Substitutions in a minibinder against a bacterial HIT domain protein

The binder covers a surface of mixed character on its target, a bacterial HIT domain-containing protein. Helices and loops contribute nonpolar side chains, among them isoleucine, phenylalanine and valine, alongside acidic glutamates and small polar residues. The binder is a helical miniprotein of 64 residues that meets this surface mainly through its second helix. All structures and outcomes described here are computed predictions, and none has been measured in an experiment.

Target sequence: MSDSIFTKIIKGEISAEKVYEDGLTIAFLTIQPVQPGHTLVVPKKQIDQLWDLPDEDYQALMATSKKVAKRIKDVLGVKRVGVKVIGDEVPHAHVHLIPFNSVAEFQQPPKAASSEELSGMAKKLAF

Starting binder sequence: QRLLSPKEFLEKYGADYSMEELLMLLYAHKKAHGPKMTDEMYQEAIRLIEELEQQRQQQRRQQQ

Every substitution is in the binder. Each variant is compared with its parent, the best design up to that point.

The first variant combines E to D at position 20 with E to Y at position 21, both in the second helix. In the starting design, E20 lies against the target's E89, pairing two negative charges, and E21 rests on the target's I5 and V90. The combination is predicted to be strongly deleterious. The variant cannot be placed reliably on the target, so there are no new contacts to interpret, and neither substitution can be blamed alone.

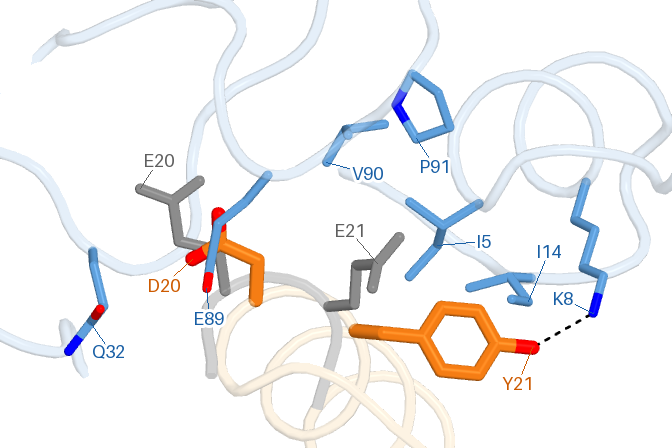
E to D at position 20 and E to Y at position 21, with old side chains in gray, new ones in orange and target residues, including I5, E89 and V90, in blue. The close-ups each come from a single predicted structure, whose polar contacts are dashed; the description keeps to bonds found in a majority of the models.

One helical turn along, M to I at position 24 replaces a side chain that touches the target's I5, F6, F28 and I31. This variant is expected to be a stronger binder and becomes the parent. I24 keeps only I5 and F6, while the binder's K30 gains contact with the target's S115. A compact, less flexible side chain may fit this nonpolar patch better, even though it reaches less of it.

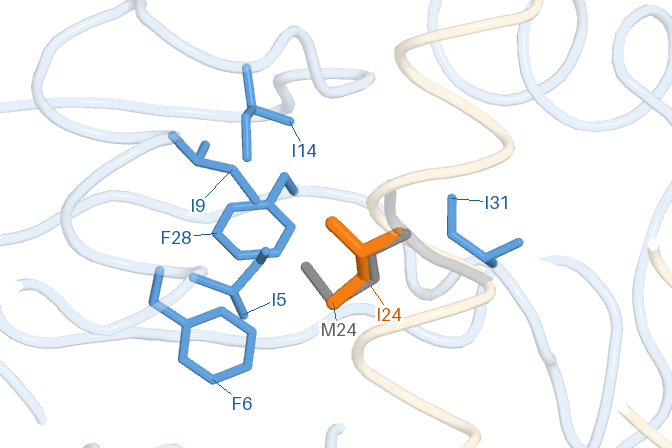
M to I at position 24, with target residues including I5, F6, F28 and I31.

In the third helix, D to N at position 39 removes a negative charge that sits close to the target's E116. The substitution is predicted to be neutral and is not kept. N39 only grazes E116, and the result suggests that repulsion between the two acids costs little.

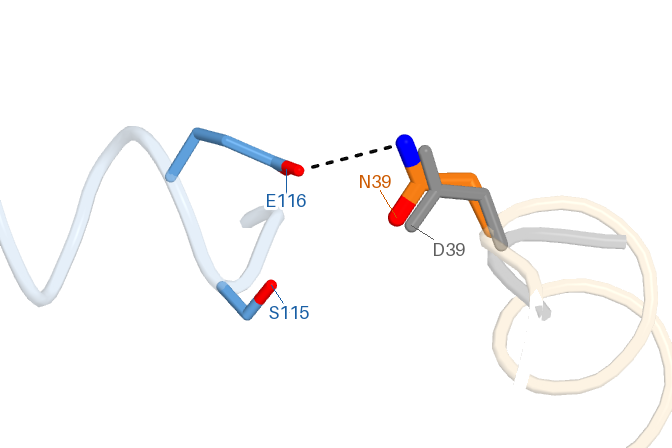
D to N at position 39, near the target's S115 and E116.

D to L at position 39 exchanges the same aspartate beside the target's E116 for a nonpolar residue. Here the prediction is a weaker binder. L39 finds no lasting partner. The binder's Y17 gains contact with the target's I5, but its K30 and I46 lose the target's S115 and A112, respectively. Leucine may disturb how the binder sits along that stretch while burying nothing in return.

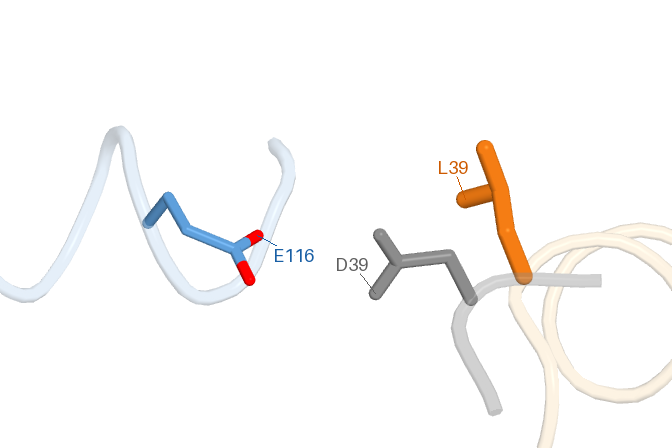
D to L at position 39, near the target's E116.

D to R at position 39 reverses the charge next to the target's E116. The predicted effect is neutral, so the parent stands. R39 makes no salt bridge or other steady contact with the target, although the binder's L23 now reaches the target's A112. Placing an opposite charge nearby does not ensure that a pair forms.

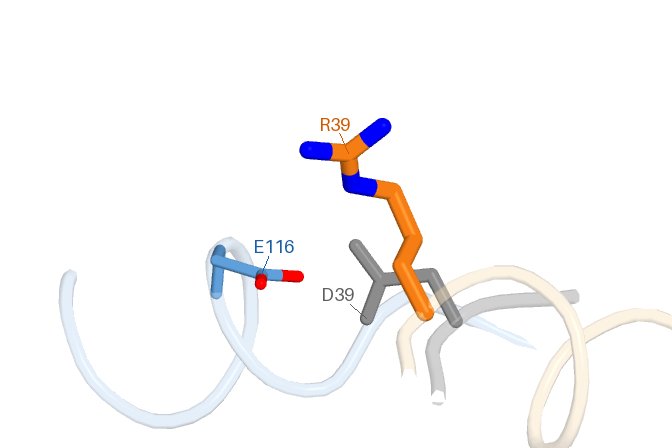
D to R at position 39, with the target's E116.

Back in the second helix, Y to L at position 27 replaces a tyrosine that hydrogen bonds to the target's E17 and lies against that residue, I31, S115 and L118. A much weaker binder is expected, and no dependable bound arrangement emerges. Leucine has neither the broad ring nor the hydroxyl, so it probably cannot span these nonpolar and polar partners.

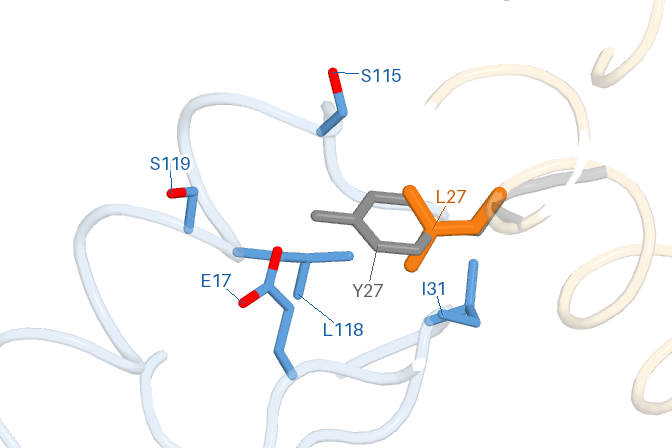
Y to L at position 27, with target residues including E17, I31, S115 and L118.

L to Y at position 23 enlarges a second-helix residue that contacts the target's I31 and Q32. The substitution is predicted to be beneficial and is carried forward. Y23 retains both contacts and extends to the target's A112, so its longer side chain plausibly covers this loop surface more fully.

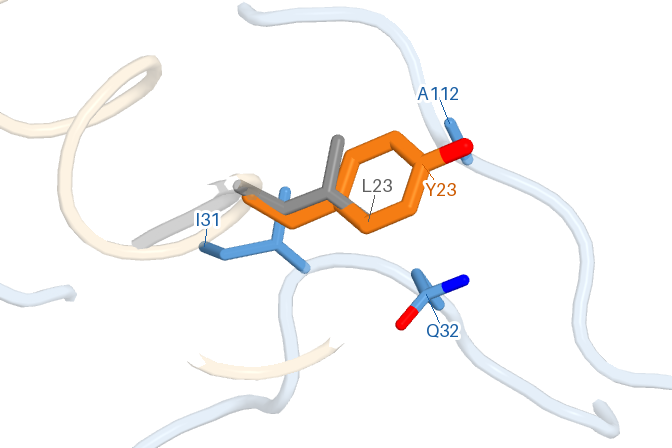
L to Y at position 23, beside the target's I31, Q32 and A112.

In the first helix, L to I at position 10 alters a residue with no consistent target contact. Predicted binding is essentially unchanged, and the parent keeps leucine. I10 also stays clear of the target, which fits a conservative exchange away from the interface.

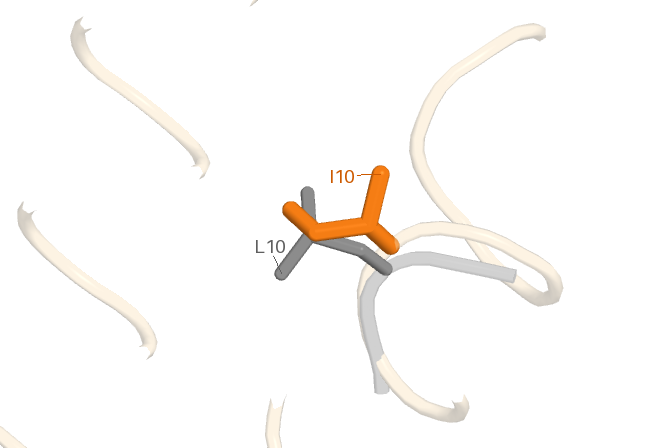
L to I at position 10, with no target residue close enough to be shown.

M to E at position 19 falls early in the second helix, where methionine has a backbone hydrogen bond with the target's E89. This substitution is predicted to be deleterious. E19 hydrogen bonds to the target's Q32, and the binder's E21 picks up the target's V90. However, the backbone bond is lost and the new negative charge lies near E89, which together probably outweigh the gains.

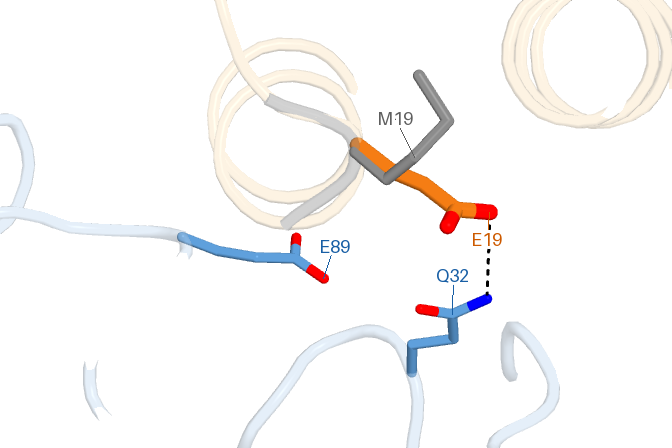
M to E at position 19, with the target's Q32 and E89.

Next door is E to Y at position 20. The parent's glutamate touches the target's E89 and V90 and has a backbone hydrogen bond with E89, despite their like charges. The variant is expected to be a far weaker binder. Y20 still touches both and hydrogen bonds to the target's T30, but the backbone bond disappears. The binder's S18 also lets go of E89, and its I24 loses the target's F6. New contacts from the binder's Y17 and L25 to the target's K8 and I14 do not compensate. The rigid ring seems to displace its neighbours.

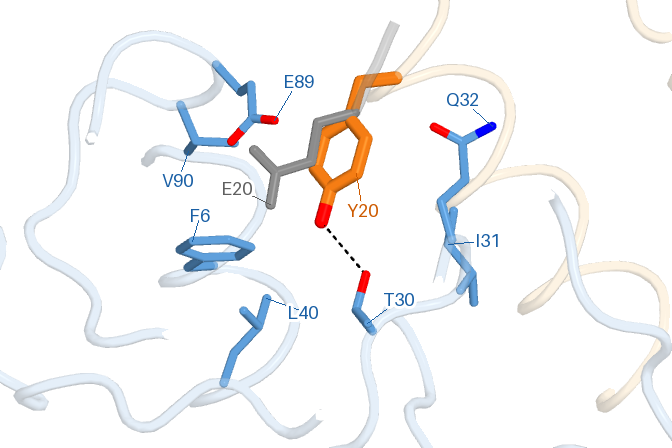
E to Y at position 20, with target residues including F6, T30, E89 and V90.

Another variant pairs I to M at position 24 with A to Y at position 28, both in the second helix. In the parent, I24 sits on the target's I5 and F6, and A28 on the target's I14. Together they are predicted to be neutral, and neither is kept. M24 touches the target's I5 and I31, while Y28 spreads across I5, I14, A16 and I31. The binder shifts, gaining contacts with the target's D3, I5 and K8 and giving up some with E89. These changes may cancel, though the separate effects of the substitutions are unknown.

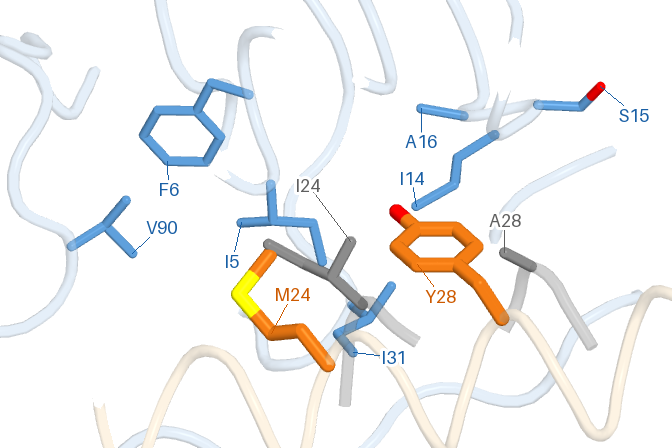
I to M at position 24 and A to Y at position 28, with target residues including I5, F6, I14, A16 and I31.

D to N at position 39 returns, now in the parent carrying Y23, where the aspartate still lies near the target's E116. Again the prediction is neutral, and D39 stays. This time N39 hydrogen bonds to E116, but such a bond may be worth little if water can serve both partners equally well.

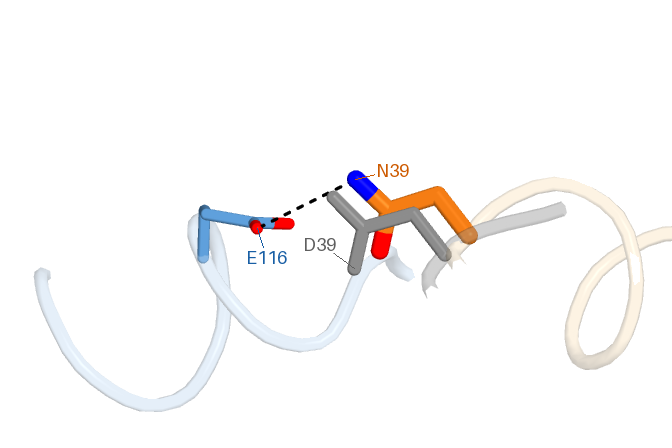
D to N at position 39, beside the target's E116.

Y to N at position 23 puts a small amide in place of the ring covering the target's I31, Q32 and A112. The expected result is a weaker binder. N23 touches only Q32, with which it forms a hydrogen bond. The binder's K30 loses the target's S115, while its Y17 gains the target's I5. The polar contact apparently fails to repay the lost nonpolar packing.

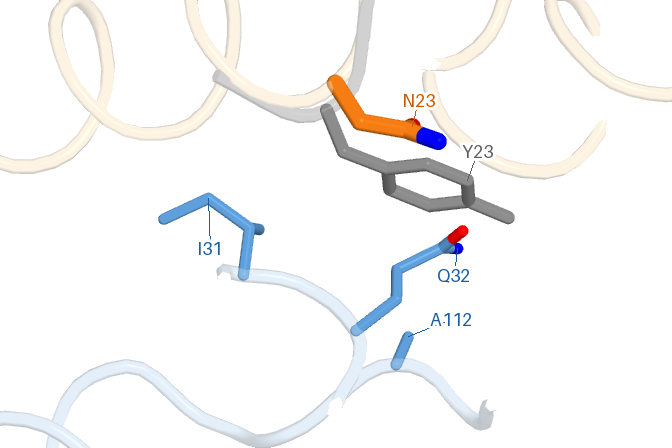
Y to N at position 23, with the target's I31, Q32 and A112.

Y to M at position 23 trades the same ring, and its contacts with the target's I31, Q32 and A112, for a flexible nonpolar chain. This is predicted to be neutral, and tyrosine remains. M23 holds I31 and Q32 without reaching A112. Good coverage of I31 and Q32 may therefore matter more than either a ring or the A112 contact, although the contacts do not explain why leucine fares less well.

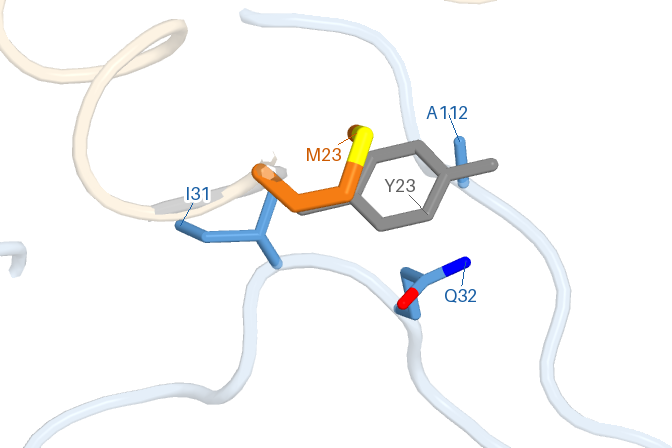
Y to M at position 23, with the target's I31, Q32 and A112.

M to W at position 19 brings a large ring to a residue whose link to the target is a backbone hydrogen bond with E89. The substitution is predicted to be severely deleterious. W19 leans on the target's Q32, and binder positions 19 and 20 both lose their backbone bonds with E89. As with glutamate here, engaging Q32 seems to come at the cost of unseating the start of the helix.

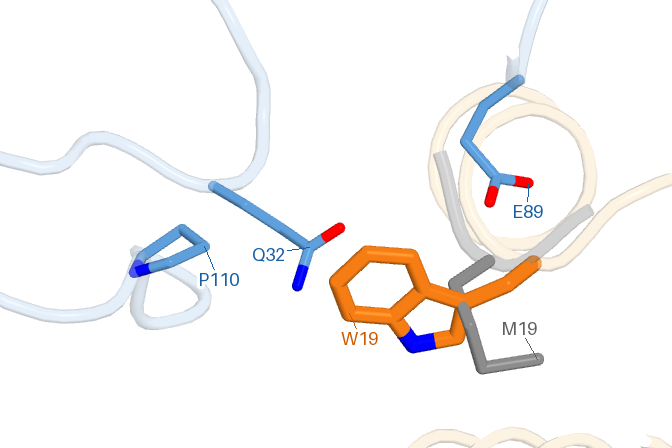
M to W at position 19, near the target's Q32, E89 and P110.

E to M at position 20 removes the charge from the side chain lying against the target's E89 and V90. A stronger binder is predicted, and this variant becomes the parent. M20 preserves those contacts and the backbone bond with E89 while also reaching the target's F6 and L40, and the binder's E21 gains contact with V90. Methionine probably relieves repulsion and bends into a nonpolar recess that cannot comfortably take tyrosine.

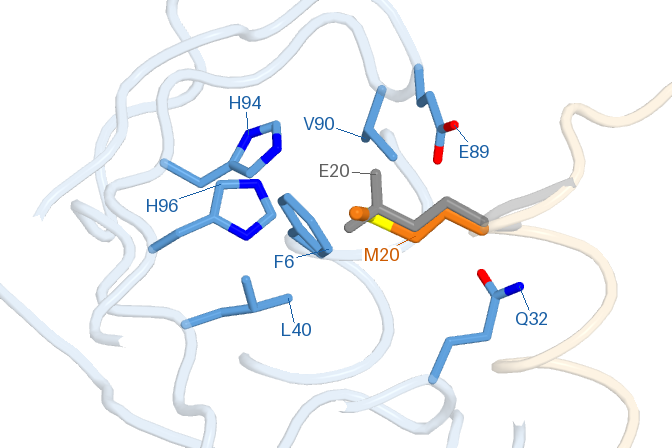
E to M at position 20, with target residues including F6, L40, E89 and V90.

M to K at position 20 comes together with Y to R at position 27. The methionine contacts the target's F6, L40, E89 and V90, and the tyrosine contacts its E17, I31, S115 and L118. The pair is expected to make a much weaker binder, and it yields no trustworthy placement. Both sites have an acidic neighbour, but their nonpolar parts may tolerate positive charge poorly. How the loss divides between the substitutions is unknown.

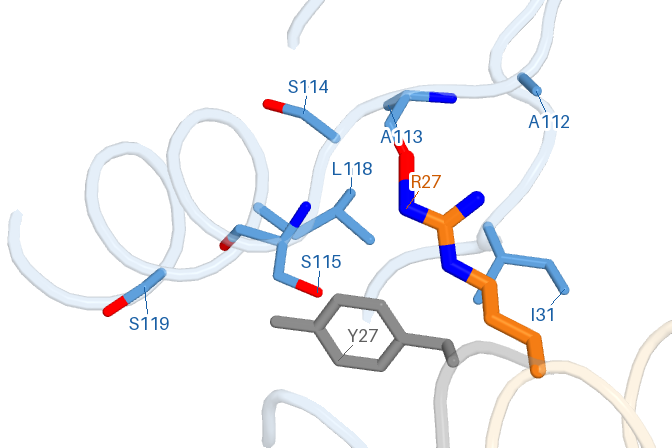
Y to R at position 27, with target residues including I31, S115 and L118.

L to I at position 22 is combined with Y to F at position 23. L22 lies in the second helix without a steady target contact, while Y23 touches the target's I31, Q32 and A112. The combination is predicted to be beneficial, and both substitutions are kept. I22 remains off the interface, F23 has the same partners as tyrosine, and the binder's K31 gains contact with the target's S15. These small differences do not clearly explain the gain, and neither substitution can take the credit alone.

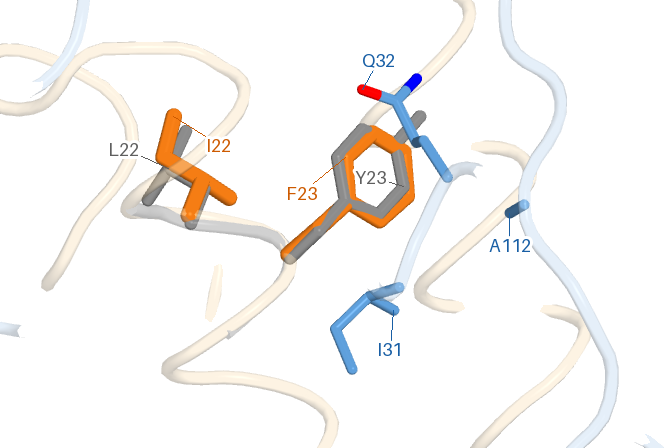
L to I at position 22 and Y to F at position 23, with the target's I31, Q32 and A112.

That variant is the best overall. It differs from the start by E to M at position 20, L to I at position 22, L to F at position 23 and M to I at position 24. It is expected to be a far stronger binder than the starting design, and its interface is modelled with confidence.

Final binder sequence: QRLLSPKEFLEKYGADYSMMEIFILLYAHKKAHGPKMTDEMYQEAIRLIEELEQQRQQQRRQQQ

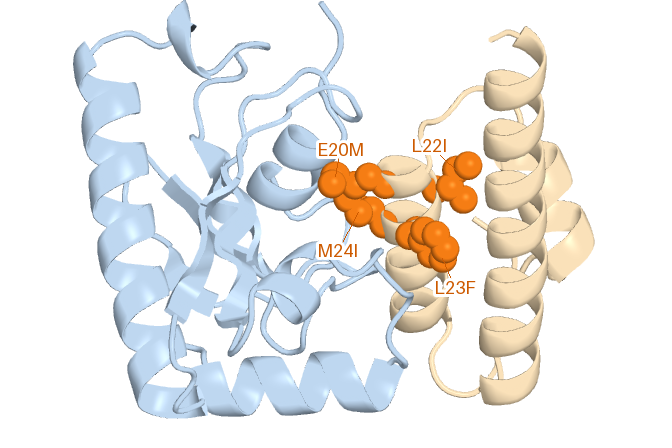
The final complex, with the target in pale blue, the binder in pale orange and the side chains that differ from the start as orange spheres.

Against this target, the predictions favor a helix with a largely nonpolar face, carried by binder positions 20, 23, 24 and 27. Position 20 does best with a flexible, uncharged methionine reaching the target's F6, L40 and V90. Position 23 suits an aromatic ring or methionine over the target's I31 and Q32, and position 24 a compact isoleucine on its I5 and F6. Position 27 favors tyrosine, which combines broad packing with a hydrogen bond to the target's E17. Polar contacts flank this face, with hydrogen bonds to the target's E89 around binder positions 18 to 20 at one end and a salt bridge from the binder's K31 to E17 at the other.

The predictions disfavor glutamate or tryptophan in place of methionine at position 19 and tyrosine at position 20, all of which disrupt bonds with the target's E89. They also argue against a small polar residue at position 23, leucine at position 27 or 39, aspartate at 20 combined with tyrosine at 21, and positive charges at 20 and 27 together. Neutralizing or reversing the charge at position 39 brings no predicted gain. What they reward most consistently is well-fitted nonpolar packing that leaves the hydrogen bonds at the start of the second helix intact.